A helical minibinder against a bacterial AMP-binding enzyme domain

Our starting design is a 73-residue minibinder that lays its first two helices against a patch formed largely by loops. Its target is a bacterial AMP-binding enzyme C-terminal domain-containing protein, possibly just one domain of it.

Target sequence: MYTGDIGVVDEDGFLSIVDRKKDVIITGGFNVYPKEVDEVLYEHPKILEACTIGVPDDYRGETVKAYVVLKPGETVTAEEVIAFCREKLSPYKVPRQVAFISEMPKSAVGKILRRELRDMEMKRKSNASQGAEKTAAAAN

Starting binder: MNEEEFRNALAMIKRSNSQEFLADRYALVLLMLEDVRRRRAKASGKARRAASQETRNTLTLKRATMQRYRELQ

Predicted complex (target, then binder):
């Protein structure tokens, strides 16, 4: 039982907020559930692990970003991953960004830590703003 | 796209001041329209009625997006 920011201070409201925060990306007014996107990504023959998160976006609130670990020796472009998702997901659920990483951040019990991916993304966005760096979005 | 998503998306379109966002949204809505029409064609009963309503809502987003885009010209 958490005693900090997700305790039982307001059970209905607090639990609802925590559940929505962990389970849904809201992009341009649409609800996108990371688990649904991840399940599709795991169907790709070259993908070993995948974890989808929402990252900040100036116009949409958030946009959908997939972090992908490829199977050893495999190569695939972000565009190919996006096209694969397009065949299997409604258009607004398709990741607009794909990042390839060598390993997922995991807990001691092997659970992928979405919070760490989000923290890495927030630090990257902050540094890019200071340097006026443009982050390329995956093309459709 | 459920009814809540439709209302939120429509509101975002109507209040947007970005032609770049609206052009992107128009392209997305065209893809959504093709997708829902495909699903409607394969559906029957309740699923077909739901897809028909979604088609009407998607057409509303299409019209609203183009209207807002033109207002900003």
């Amino acid at each position: 039982m958490y005693t900090g920011d997700i305790g039982v201070v307001d059970e209905d409201g607090f639990l609802s907020i925590v559940d929505r925060k962990k389970d849904v990306i809201i992009t341009g007014g649409f609800n996108v559930y990371p688990k649904e996107v991840d399940e599709v990504l795991y169907e790709h023959p070259k993908i070993l692990e995948a974890c989808t998160i929402g990252v900040p976006d100036d116009y949409r609130g958030e946009t959908v970003k997939a972090y992908v670990v490829l199977k050893p020796g495999e190569t695939v472009t972000a565009e190919e991953v996006i096209a694969f998702c397009r065949e299997k997901l409604s258009p607004y659920k398709v990741p607009r960004q794909v990042a390839f990483i060598s390993e997922m951040p995991k807990s001691a019990v092997g659970k992928i830590l979405r919070r760490e991916l989000r923290d890495m993304e927030m630090k990257r966005k902050s540094n890019a703003s200071q340097g006026a760096e443009k982050t390329a979005a995956a093309a459709n | 796209m459920n009814e809540e998503e439709f209302r939120n998306a429509l509101a975002m379109i109507k209040r947007s001041n970005s032609q770049e966002f609206l052009a992107d949204r128009y392209a997305l809505v065209l893809l959504m329209l093709e997708d829902v029409r495909r699903r409607r064609a394969k559906a029957s009963g309740k699923a077909r009625r739901a897809a028909s309503q979604e088609t009407r809502n998607t057409l509303t987003l299409k019209r609203a997006t183009m209207q807002r885009y033109r207002e900003l010209q």

The binder's N-terminus and first helix meet target G28, G29, F30 and N31. Its second helix runs from target Y59 and R60 across to P91 and Y92. However plausible they look, all the structures and binding effects here are computed, not measured.

Each candidate makes substitutions in the best binder so far, which we call the parent. Residues belong to the binder unless marked as the target's.

We begin with E4A, R25Q and L28M. E4 grazes target N31, R25 hydrogen-bonds to the backbone of target G28, and L28 rests against target P91 and Y92. Predicted stability is essentially unchanged, so the parent stays. Q25 keeps the hydrogen bond, M28 keeps leucine's partners, A4 has no lasting contact, and L61 in the third helix now reaches target F30.

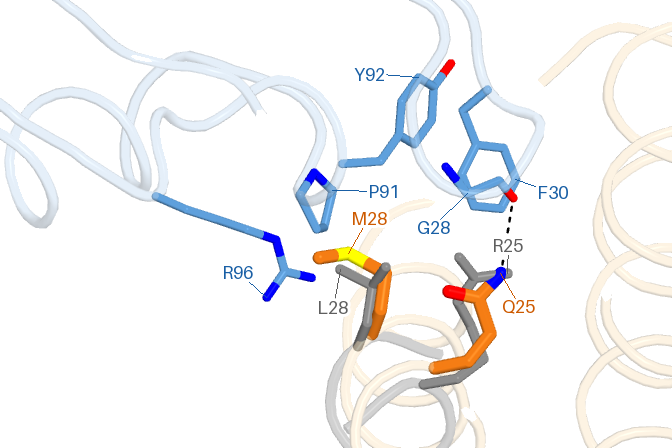
L28M and R25Q near target G28, F30, P91 and Y92, with old side chains gray, new ones orange and target residues blue. The close-ups each come from a single predicted structure, whose polar contacts are dashed; the discussion ignores those that don't recur across predictions.

Next, R25M alone replaces that arginine beside target G28. It is predicted to stabilize the complex and becomes the parent. M25 gives up the hydrogen bond and lies against target F30. Covering an aromatic ring with a nonpolar side chain is probably worth more here than the polar link.

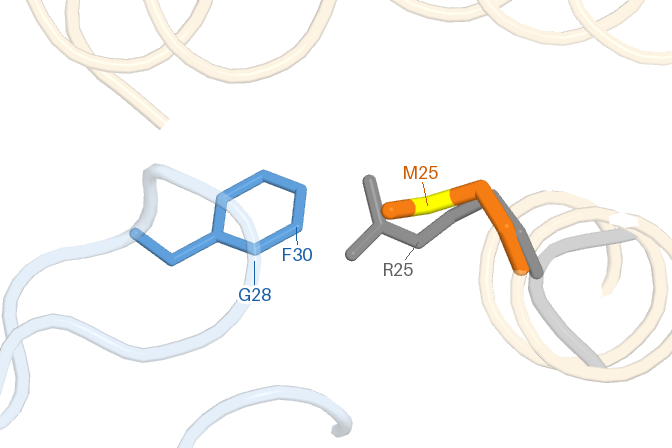
R25M beside target G28 and F30.

Now take M1F, E5Y, S18V and M25V. M1, E5 and M25 all touch target F30, E5 also bonds to the backbone of target N31, and S18 meets target Y59. The set is predicted to destabilize the complex severely and is dropped. No reliable binding arrangement emerges. Tyrosine may not replace glutamate's hydrogen bond, and valine may be too short, but we cannot separate the causes.

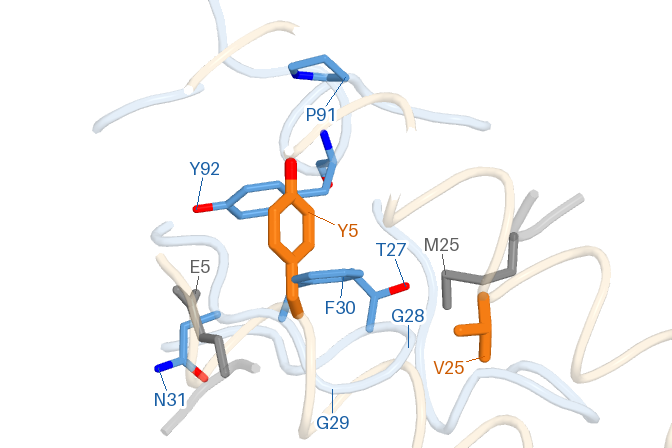
E5Y and M25V overlaid on the parent's pose, near target G28, F30 and N31.

M12T changes a methionine that spans target G28 and R60. This is predicted to destabilize the complex, and M12 stays. Threonine touches only target G28, suggesting that a short, branched side chain fills this space less well.

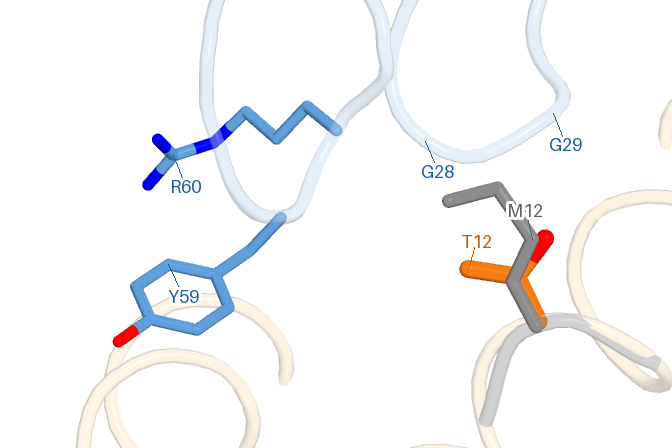
M12T near target G28 and R60.

The next candidate combines E5D, D24N and L31I. E5 bonds to target N31, D24 forms salt bridges with target R60 and R96, and L31 leans on target P91. We set it aside, as it is predicted to destabilize the complex greatly. Its placement is uncertain, though losing the charge opposite the arginines could contribute.

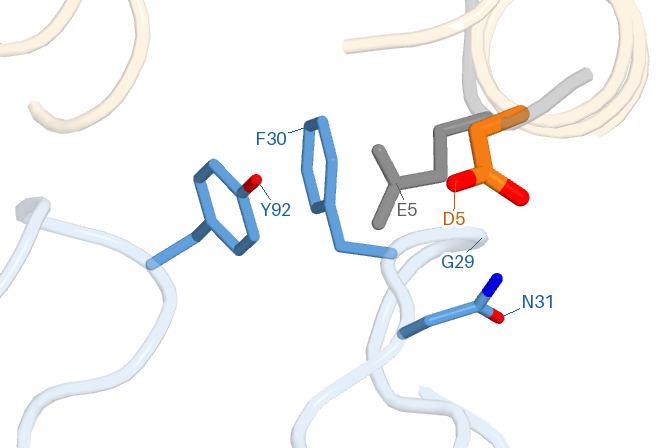
E5D overlaid on the parent's pose, near target F30 and N31.

Consider M1F, E34A and K42R. M1 touches target F30, while E34 and K42 have no lasting target partners. Together they are predicted to stabilize the complex, and all three carry forward. F1 contacts both target F30 and Y92, and the other two remain off the interface. Ring against ring is an appealing explanation, although M1F is not tested alone.

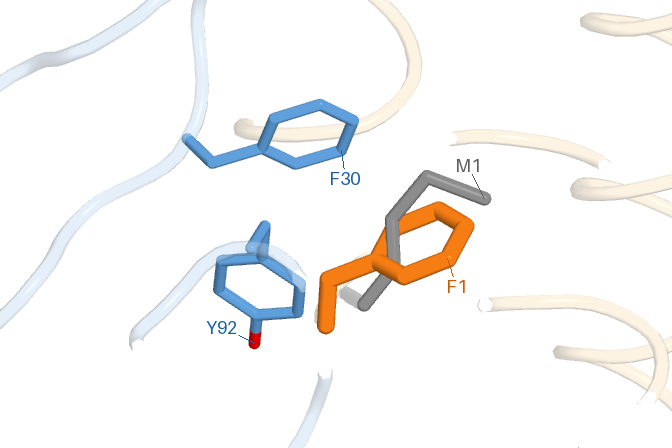
M1F beside target F30 and Y92.

L28F puts a ring in place of the leucine on target P91 and Y92. It is predicted to destabilize the complex sharply, so leucine remains. F28 keeps those partners and adds target R96, but M25 and L61 both lose target F30. The rigid bulk probably disturbs the neighboring fit in a way that flexible methionine does not.

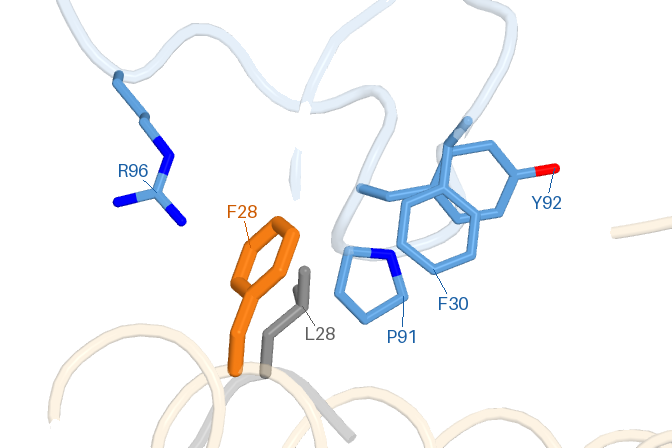
L28F among target F30, P91, Y92 and R96.

Then come F1M, M25K, L31E and S44T. F1 touches target F30 and Y92, M25 target F30, and L31 target P91, while S44 is off the interface. This candidate is predicted to destabilize the complex heavily and goes no further. It has no dependable docking geometry. Placing charges at two nonpolar contacts is a plausible cost.

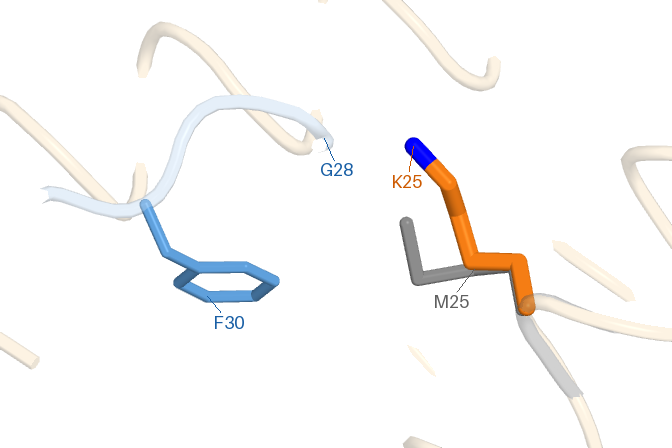
M25K overlaid on the parent's pose, near target G28 and F30.

S18P, M25L, L28F and R39A alter residues that meet, respectively, target Y59, F30, the P91 and Y92 pair, and, faintly, S90. The combination is predicted to destabilize the complex markedly, and the parent stands. We get no trustworthy structure. L28F is costly by itself, so this says little about the other three.

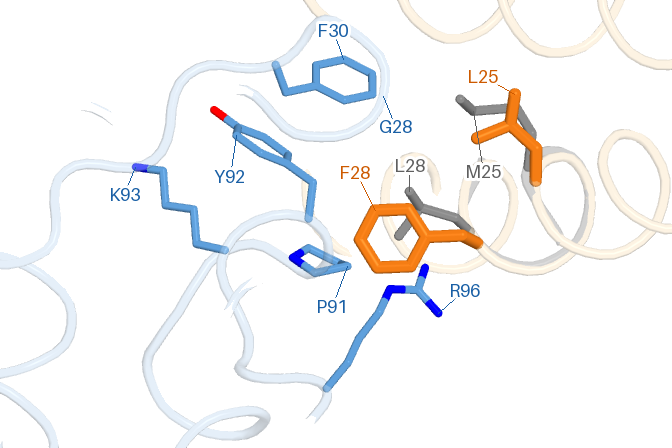
L28F and M25L overlaid on the parent's pose, near target F30, P91 and Y92.

Now we try F21T, M25V, D35E and L61E. F21 lies against target Y59 and R60, D35 against target P91, and M25 and L61 against target F30. These are predicted to destabilize the complex strongly and are discarded. The binder's position is unresolved, perhaps because it loses nonpolar surface on both aromatic patches.

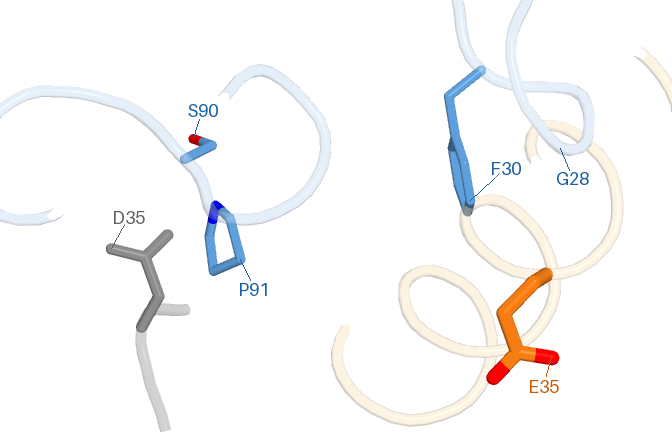
D35E overlaid on the parent's pose, near target S90 and P91.

M12E, F21Y, R39K and L61Y come next. M12 and F21 share target R60, R39 brushes target S90, and L61 touches target F30. The parent is retained, since the group is predicted to destabilize the complex badly. No convincing pose remains to show whether added polarity or added bulk is responsible.

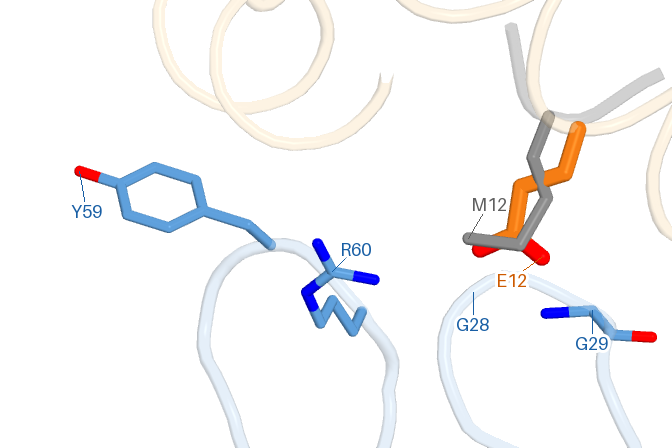
M12E near target G28, Y59 and R60.

Take A9S, M25F, Q53R and T55I. A9 and M25 both contact target F30, while Q53 and T55 have no regular target contact. This set is predicted to stabilize the complex and gives us a new parent. S9 keeps target F30 and adds a hydrogen bond to the backbone of target G28, and F25 also lies on target F30. R53 and I55 stay off the interface, and M12 loses target R60. The hydrogen bond and the new ring may both help, but neither is isolated.

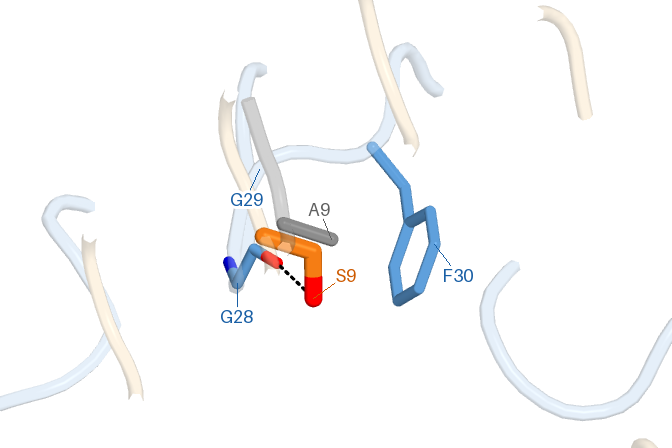
A9S beside target G28, G29 and F30.

D35Y replaces the aspartate next to target P91. The predicted stability of the complex holds level, and we keep D35. Tyrosine spreads across target L89, S90 and P91, so broader contact does not automatically bring a benefit.

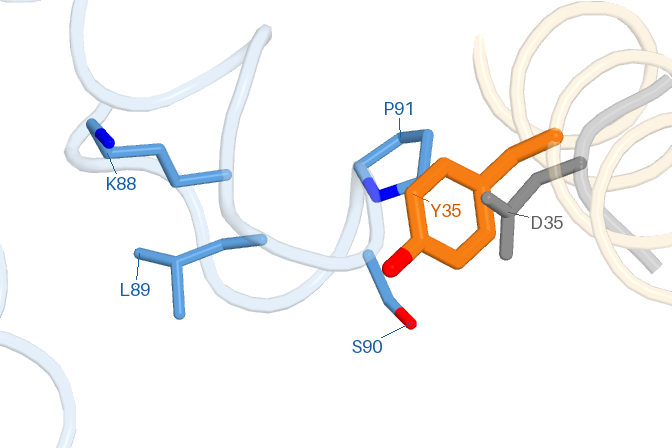
D35Y along target L89, S90 and P91.

With F1I, E5N, F21V and F25M, we change three residues around target F30 and the ring on target Y59 and R60. They are predicted to destabilize the complex substantially, and none is kept. The docking is too uncertain to read, but removing three aromatic rings at once probably leaves gaps.

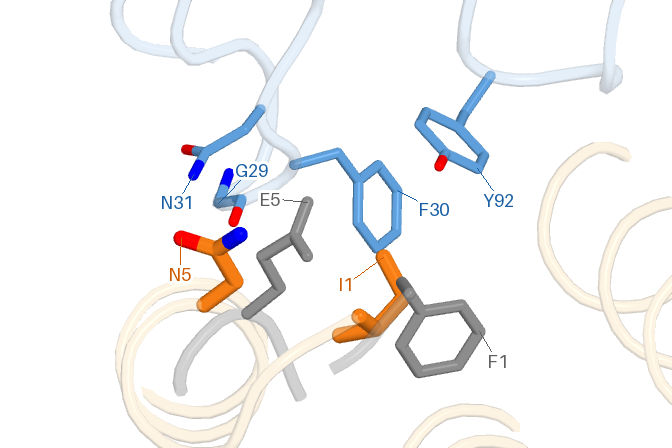
E5N and F1I near target F30, N31 and Y92.

Another candidate carries F1W, F21W and M32K. F1 meets target F30 and Y92, F21 meets target Y59 and R60, and M32 bridges target F30, P91 and Y92. It is predicted to destabilize the complex drastically and is passed over. Lacking a credible pose, we can only suspect oversized tryptophans or a lysine charge in a nonpolar cluster.

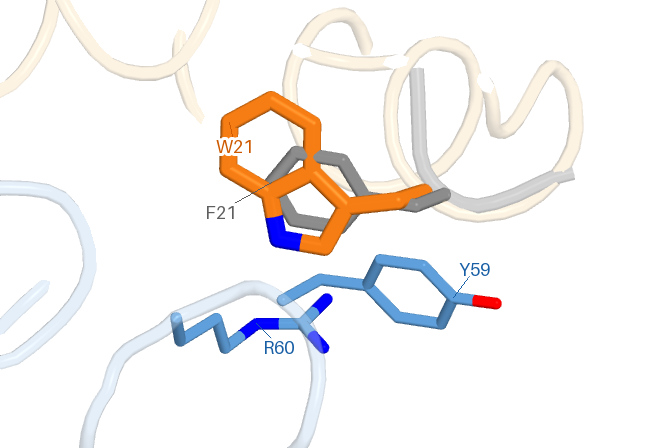
F21W overlaid on the parent's pose, beside target Y59 and R60.

E5D, F21Y and M32L are conservative substitutions at the contacts with target N31, Y59 and F30, among others. They are predicted to destabilize the complex considerably, leaving the parent in place. All three keep their partners, D5 adds a hydrogen bond to target N31, and M12 regains target R60. The contacts do not explain this loss.

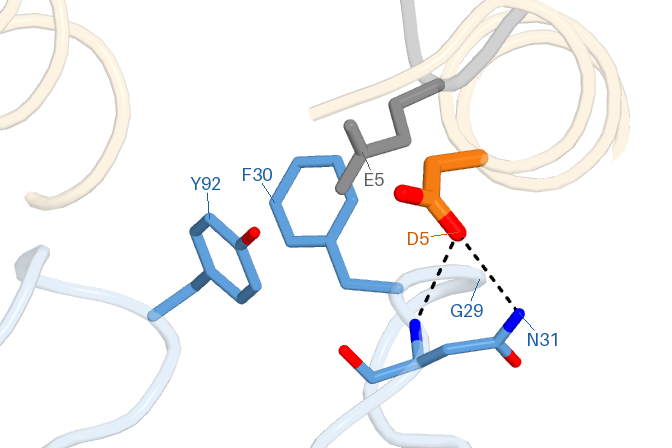
E5D beside target F30 and N31.

We turn to M12L, D24E and L31M. In this parent M12 touches target G28, D24 only skims target R60, and L31 meets target P91. The complex is predicted to be about as stable as before, so these are not adopted. L12 reaches target R60, E24 restores the salt bridges to target R60 and R96, and M31 keeps target P91. Those additions may be worth little, or the effects may cancel.

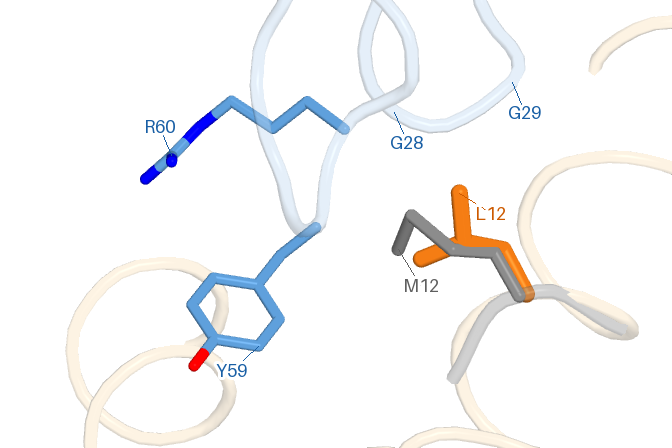
M12L near target G28 and R60.

The best design therefore carries M1F, A9S, R25F, E34A, K42R, Q53R and T55I relative to the start. Its interface is modelled with confidence, and its complex is predicted to be far more stable.

Final binder: FNEEEFRNSLAMIKRSNSQEFLADFYALVLLMLADVRRRRARASGKARRAASREIRNTLTLKRATMQRYRELQ

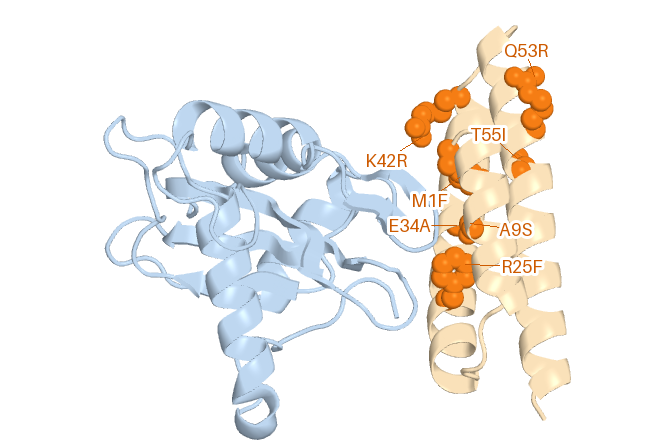
The final complex, with the target pale blue, the binder pale orange and side chains changed from the start as orange spheres.

What does this target want? The predictions favor nonpolar cover around its F30, P91 and Y92, supplied by F1, F25, L28, L31, M32 and L61. The clearest evidence is at position 25, where methionine beats arginine, and at 28, where leucine beats phenylalanine. They also favor keeping E5 and a small S9 to hydrogen-bond with the target backbone, F21 against target Y59 and R60, and a longer nonpolar residue at 12 rather than threonine.

The predictions argue against a ring at 28 and, less certainly because those substitutions come in groups, against charges in the nonpolar cluster or changes to E5 and F21. Tyrosine at 35 and a set restoring the salt bridges at 24 bring no predicted gain. A close fit around target F30 appears to matter more than adding contacts elsewhere.